# Designing a minibinder for a Micrococcales response regulator

The binder covers a surface formed by a helix and neighbouring loops of a response regulator from Micrococcales. Leucines, valines, prolines and a methionine make much of this patch nonpolar, while acidic side chains cluster at one end.

Target sequence: MNTIEGATSPWHVLVVDDDELVLEVASLSLRSVGGFSVETAVDGAHAVEACRVRLPDVVLLDMMMPGMDGAETARAIAQLPGAAGLPIVVLTAKGEAVRDGVGDAPVLAVLEKPFDPMTLPDRLRDVLLRA

Starting binder sequence: DRESRRAAGSLALWVYRALDSINRRAGRSTGRAVAARVDRVAARLPRGHRRARRRASDGFIRRFIGELFRLYQRLLRRLKRRALERARRE

In silico complex, binder last:
């Protein structure tokens, strides 16, 4: 949609997690319940490339990934053109320490796994509206 | 409605916990033992699905519960396949 009436395009979310269960459940939740546009990435390198092609409105980012971890991924994304203020929301297992592991990247919020697929979209929307 | 949303959430949480149990075992157990755990979860999933569907009065949420059920079935089959492939190498 390219008109003023179409200015209400859905927010575009990039979900980054090496756990295929998380990617598929989060995608189903965000698309079907939340009406978000959703893209997924299985690791940090895919996430950076996805952002290079199209900047999302928010990144839902797992911290504990093999190879390029969440902190490295967040830093690489933040260095992309136009991405300095890109919101990052951490999606992590209960009890994991997060803030120290992200370095300089601005983390807007932390959400825990497992998440409720009926409430995840509202939680994400609330975070975005407060930003 | 609120009851329908709770039904979907309950099914999702149950499956998340069962899958977490499988994942924690994957590094510490034989592939055959992991496959057996997947079978136990898969045997119980239809009962959870039926309960969630009965409680859901909202047609959209009933369709969502069906999609969630099919997704979980696919994911469980994938996990079992991987576990059995690992067992062959053991």
């Amino acid at each position: 949609m390219n008109t003023i009436e179409g200015a209400t395009s859905p927010w575009h979310v990039l979900v980054v997690d090496d756990d295929e269960l998380v990617l598929e459940v989060a995608s189903l939740s965000l698309r079907s319940v939340g009406g978000f546009s959703v893209e997924t990435a299985v690791d940090g390198a895919h996430a950076v490339e996805a952002c290079r092609v199209r900047l999302p409105d928010v990144v839902l980012l797992d911290m504990m990934m093999p190879g390029m971890d969440g902190a490295e991924t967040a830093r690489a994304i933040a260095q992309l053109p136009g991405a300095a203020g890109l919101p990052i929301v951490v999606l992590t297992a209960k009890g994991e320490a997060v803030r120290d592991g992200v370095g300089d990247a601005p983390v807007l919020a932390v959400l825990e796994k497992p998440f409720d697929p009926m409430t995840l979209p509202d939680r994400l929307r609330d975070v975005l509206l407060r930003a | 409605d609120r009851e329908s949303r709770r039904a979907a959430g309950s099914l999702a949480l149950w499956v998340y916990r069962a899958l977490d149990s499988i994942n924690r075992r994957a590094g510490r157990s034989t592939g055959r033992a992991v496959a057996a755990r997947v079978d136990r979860v898969a045997a119980r999933l239809p009962r959870g699905h039926r309960r969630a569907r009965r409680r859901a009065s909202d047609g959209f949420i009933r369709r969502f519960i069906g999609e969630l059920f099919r997704l979980y079935q696919r994911l469980l089959r994938r996990l079992k396949r991987r576990a059995l492939e690992r067992a062959r190498r053991e």

The binder has 90 residues. Its first helix mainly faces the target loop from Pro114 to Met118, and its third runs along the target helix from Glu20 to Val33. All structures here, and all verdicts on whether binding rises, falls or holds, are computed rather than measured. Each design is made from the parent sequence, meaning the best one so far.

1. A8Y/L68V/L71N replaces binder residues that touch target Met118, Leu28, and Glu24 and Val25, respectively. The design is expected to be a weaker binder than the starting sequence. No reliable arrangement of the complex emerges, so its new contacts are unknown. Shortening one leucine and making another polar may weaken hydrophobic packing, and tyrosine may crowd the space that alanine occupies.

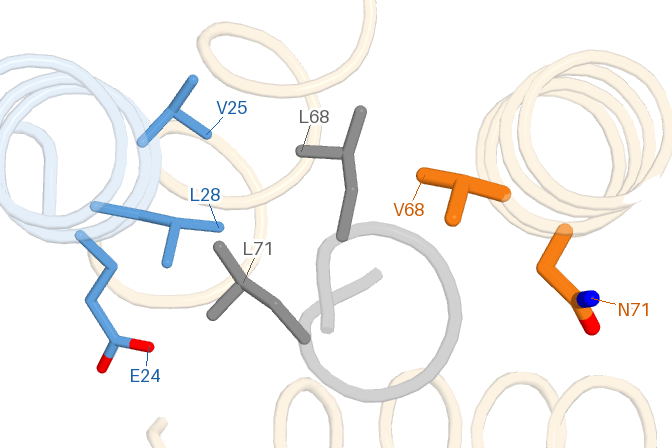
Binder mutations L71N/L68V are overlaid on the parent pose near target Glu24, Val25 and Leu28, with old side chains gray, new ones orange and target residues blue. These views use one predicted model apiece and draw its polar contacts as dashes; some don't hold up in repeat predictions, and the text doesn't count them.

2. In N23H/L71E/L75F, binder Asn23 only grazes target Asp19, while Leu71 rests on target Glu24 and Val25, and Leu75 on Glu20 and Leu21. Predicted binding is greatly reduced, and the binder cannot be placed with confidence. A glutamate next to target Glu24 could be repelled, though the bulkier phenylalanine may also contribute.

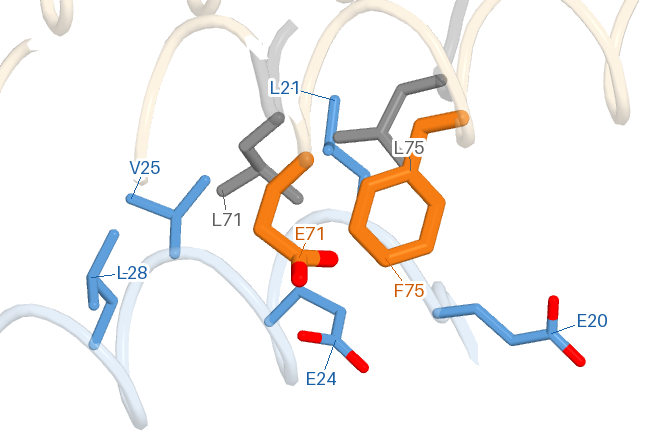
L75F/L71E is shown with target Glu20, Leu21, Glu24, Val25 and Leu28.

3. L19G/F60E/E67Q alters the binder's contacts with target Leu21, with Ser32 and Val33, and with Leu28, in that order. It underperforms badly in silico and yields no trustworthy contacts. Glycine removes a side chain and tends to destabilize helices, while glutamate puts a charge where an aromatic ring meets a valine. Either could account for the loss.

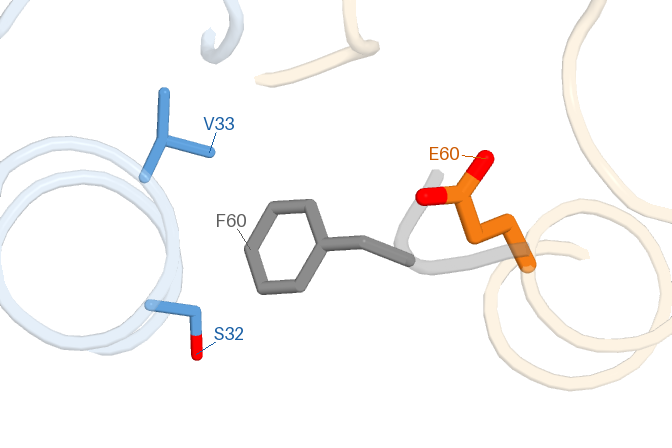
F60E is superimposed on the parent pose beside target Ser32 and Val33.

4. Y16F/E67K/Y72V/R74I changes binder residues lying against target Pro114, Leu28 and Val25, plus an arginine that just brushes Glu24. The combination is expected to hurt. With the binding geometry uncertain, one possibility is that valine leaves a gap where the large ring of binder Tyr72 sits, but the four effects cannot be separated.

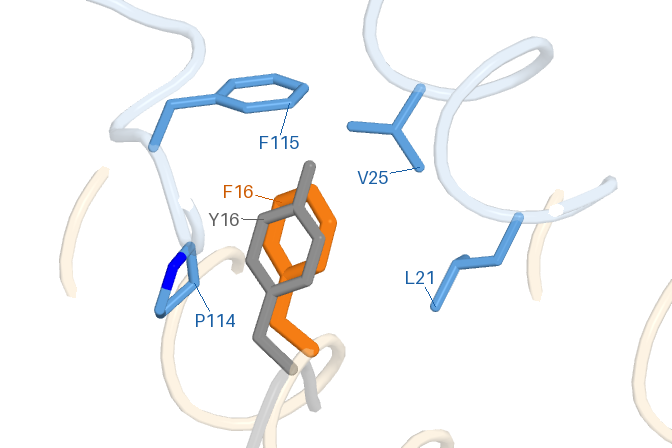
Y16F appears among target Leu21, Val25, Pro114 and Phe115.

5. Next comes F60V/F64Y/E67Y/R78L. Binder Phe60 covers target Ser32 and Val33, and Phe64 touches both of these along with Leu28, Ser29, Pro117 and Met118. Binder Glu67 meets target Leu28, and Arg78 forms salt bridges to target Glu20 and Glu24. Predicted binding is reduced, with no dependable model of the interface. Leucine cannot make salt bridges, and a hydroxyl at position 64 may be costly to bury.

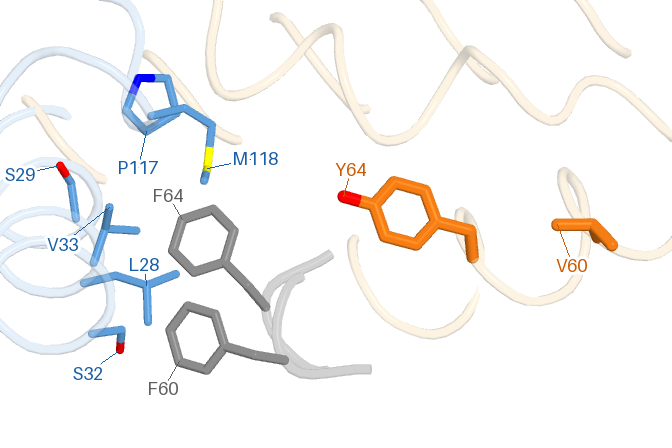
F64Y/F60V is laid over the parent pose, facing target Leu28, Ser32, Val33, Pro117 and Met118.

6. L13V/Y16F/E67V/L79I involves two binder residues on target Pro114, one on Leu28, and a leucine without a lasting target contact. This design underperforms in silico, and its placement is unresolved. Valine and isoleucine branch close to the backbone and suit helices less well than leucine, so introducing three such residues may unsettle the binder.

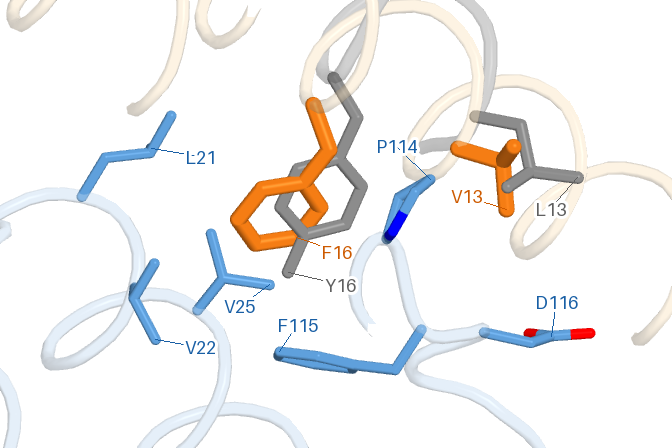
Y16F/L13V is drawn with target Leu21, Val22, Val25, Pro114, Phe115 and Asp116.

7. G9E/I61W/L75R enlarges three binder residues: Gly9, at the fringe of target Asp116 and Met118; Ile61, against Met118; and Leu75, against Glu20 and Leu21. A much weaker binder is expected. The new contacts cannot be read reliably, but glutamate may repel target Asp116, tryptophan may be too large, and arginine may be a poor partner for target Leu21 despite the acids nearby.

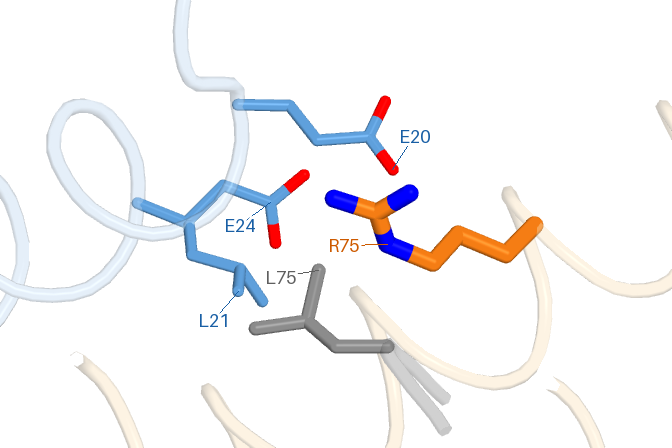
L75R is placed on the parent pose near target Glu20, Leu21 and Glu24.

8. A12E/F64W/L68I affects binder Ala12 on target Pro117, binder Leu68 on target Leu28, and the phenylalanine that spans the target's helix and loop. Predicted binding falls sharply, and no convincing complex forms in the model. Plausibly, this nonpolar region has trouble accepting a charge at position 12 or a larger ring at 64.

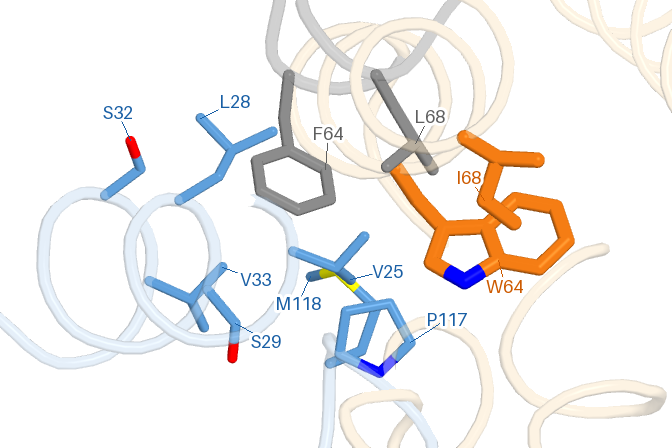
F64W/L68I is overlaid on the parent pose among target Val25, Leu28, Val33, Pro117 and Met118.

9. With R5H/R74N/L75M, the binder exchanges an arginine lying on target Met118, another skimming Glu24, and the leucine beside Glu20 and Leu21. These mutations are expected to hurt considerably. The pose is too uncertain for contacts to explain why. Removing two positive charges may lessen attraction to an acidic target, and flexible methionine may fit less snugly than leucine.

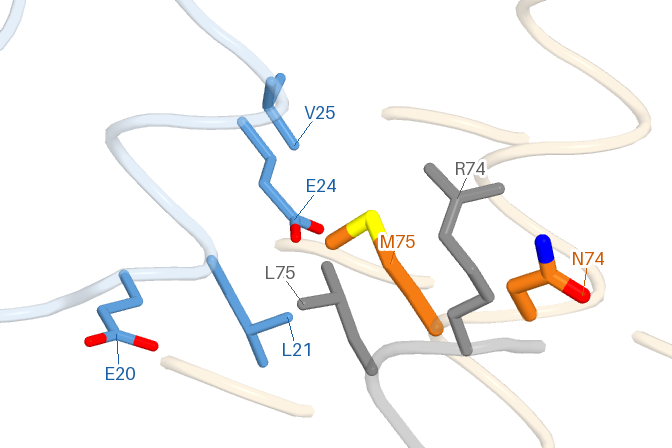
L75M/R74N is seen opposite target Glu20, Leu21, Glu24 and Val25.

10. A12R/I61A/Y72A/L75V lengthens the binder residue on target Pro117 and shortens those on Met118, on Val25, and on Glu20 and Leu21. The design falls far short of the parent sequence in silico, without a well-defined binding mode. Three truncations probably strip away packing surface, while arginine may not fit where alanine does.

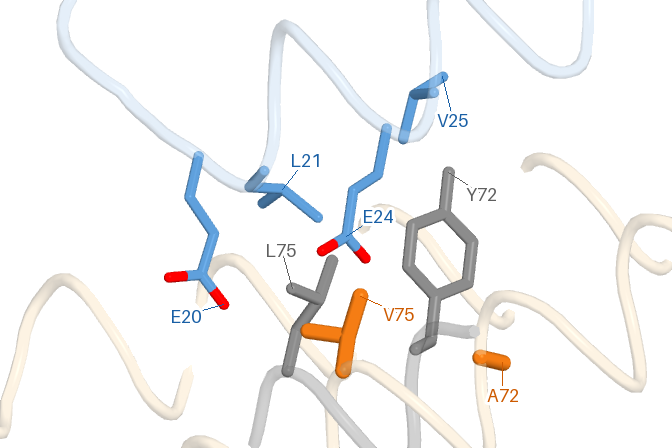
L75V/Y72A is displayed with target Glu20, Leu21, Glu24 and Val25.

11. Consider F60M/I61V/L68K/R82K. The first three binder positions touch target Ser32 and Val33, Met118, and Leu28, respectively, and the fourth pairs with the charge of target Glu20. Predicted binding is strongly reduced, and the new interface cannot be assigned. L68K is the most drastic change chemically, putting a charge by a leucine, but the three milder substitutions could also add up.

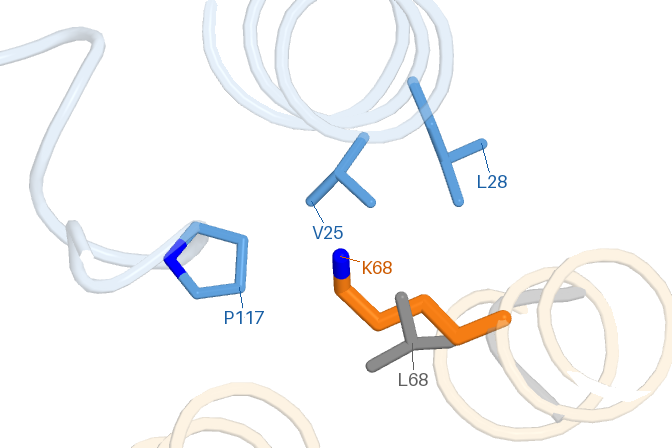
L68K is mapped onto the parent pose near target Val25, Leu28 and Pro117.

12. R5F/F64E/L68K replaces the binder's arginine on target Met118, its broadly contacting Phe64, and its leucine on target Leu28. The result is expected to be a weaker binder, again with no secure placement. Two charges facing a nonpolar patch are a likely cause. The drop is smaller than in design 11, which shares L68K, so the accompanying mutations appear to matter.

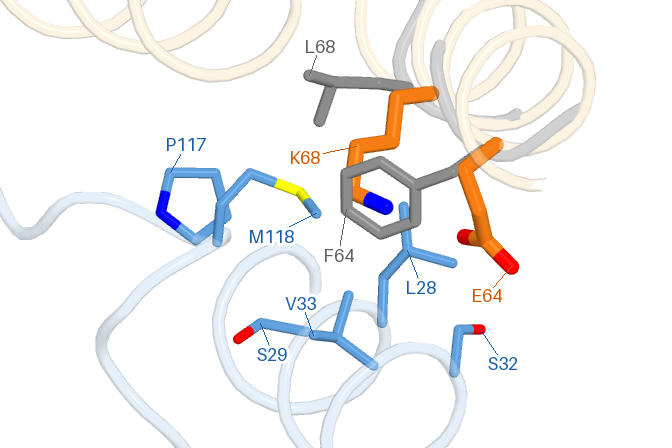
F64E/L68K is set on the parent pose against target Leu28, Ser29, Val33, Pro117 and Met118.

13. R5E/F60L/L68A revisits the binder residues touching target Met118, Ser32 and Val33, and Leu28. It underperforms by a wide margin in silico, leaving the starting design as the parent sequence. No firm contacts can be described. Smaller side chains at 60 and 68 may leave cavities, and the charge reversal may be unfavorable near an acidic target.

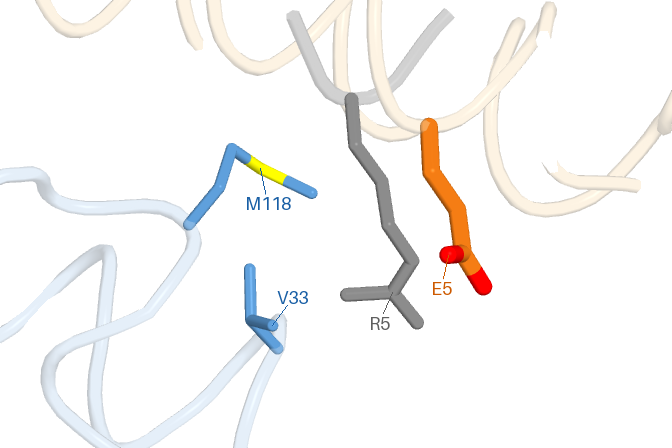
R5E is pictured with target Val33 and Met118.

14. In Y16F/H49Y/E67Q, binder Tyr16 lies on target Pro114 and Glu67 on target Leu28, while His49, in the binder's second helix, has no persistent target contact. Predicted binding is improved, and this becomes the parent sequence. Phe16 keeps target Pro114 and adds Leu21, Val22 and Phe115; Gln67 stays on Leu28, and Tyr49 gains no stable contact. Losing the hydroxyl may let the ring settle between the target's helix and loop. However, Y16F is never tested alone, and it also occurs in designs 4 and 6, which underperform.

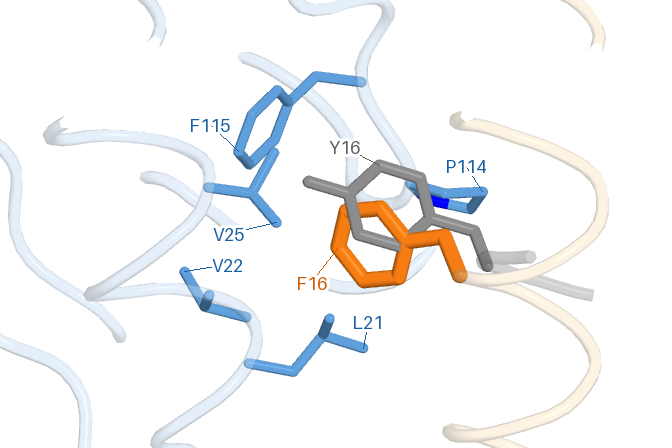
Y16F is shown amid target Leu21, Val22, Val25, Pro114 and Phe115.

15. A12Y/F16I/Q67M/R78H replaces that phenylalanine, the binder residues on target Pro117 and Leu28, and the arginine now salt-bridged to target Glu20. This set is expected to hurt severely, and the model no longer positions the binder reliably. Isoleucine may lack the ring's reach, tyrosine may crowd the target loop, and mostly neutral histidine is a poor substitute in a salt bridge.

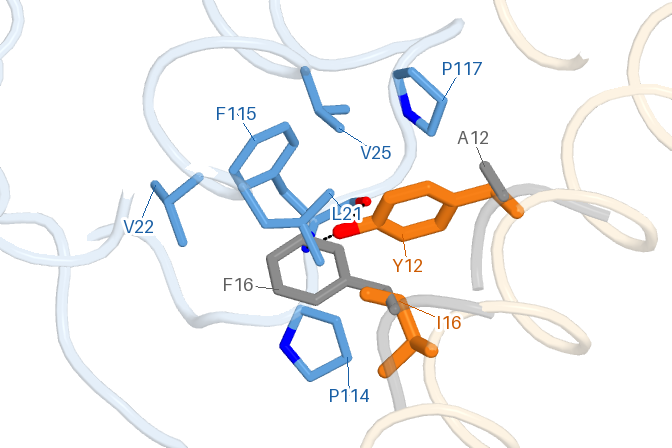
F16I/A12Y appears beside target Leu21, Val22, Val25, Pro114, Phe115 and Pro117.

16. G9L/W14F/L19N/F69Y is also built on design 14. Binder Gly9 hardly reaches target Asp116 and Met118, binder Leu19 rests on target Leu21, and neither Trp14 nor Phe69 of the binder consistently touches the target. The design greatly outperforms the parent sequence in silico and is kept. Leu9 now lies against target Asp116, and Asn19 hydrogen-bonds to target Asp19 while still touching Leu21. Positions 14 and 69 remain without steady contacts. Elsewhere, binder Val15 gains target Leu21, Phe16 trades target Val22 for Val25, and Phe64 and Leu68 lose target Ser32 and Leu28, respectively. The added packing and hydrogen bond plausibly explain the gain, though no single mutation can be credited.

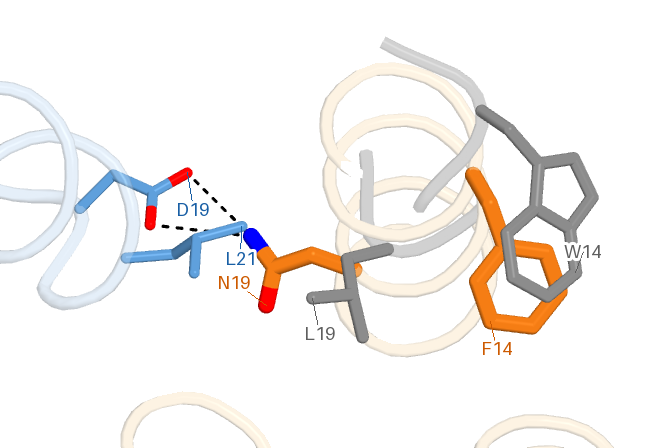
L19N/W14F is drawn with target Asp19 and Leu21.

Design 16 is the best overall. It carries G9L/W14F/Y16F/L19N/H49Y/E67Q/F69Y, has a confidently modelled interface, and is expected to be a much stronger binder than the starting design.

Final sequence: DRESRRAALSLALFVFRANDSINRRAGRSTGRAVAARVDRVAARLPRGYRRARRRASDGFIRRFIGQLYRLYQRLLRRLKRRALERARRE

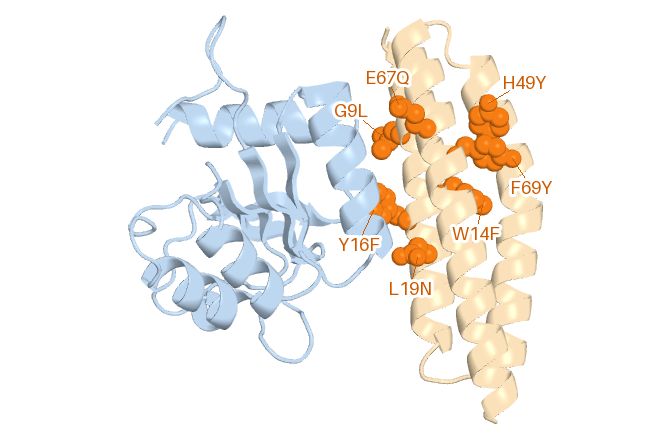
The whole final complex has the target in pale blue and the binder in pale orange, with side chains that differ from the start as orange spheres.

Against this target, the predictions favor a hydrophobic center with polar partners at the acidic edge. On the binder's first helix, that means phenylalanine at 16 between target Leu21, Val25, Pro114 and Phe115, small alanines at 8 and 12 and leucines at 9 and 13 along the loop, and valine at 15 on Leu21. Asparagine at 19 supplies a hydrogen bond to target Asp19.

On the third helix, they favor keeping binder Phe60, Ile61 and Phe64 over the patch around target Val33 and Met118, with Gln67, Leu71, Tyr72 and Leu75 along the target helix. Binder Arg78 and Arg82 provide positive partners for target Glu24 and Glu20, respectively.

The predictions disfavor designs that put charges at binder positions 60, 64, 68 or 71, enlarge Ala12, replace Leu75 or trim the third helix's large nonpolar side chains. Because every design changes several residues at once, these preferences are inferences from combinations.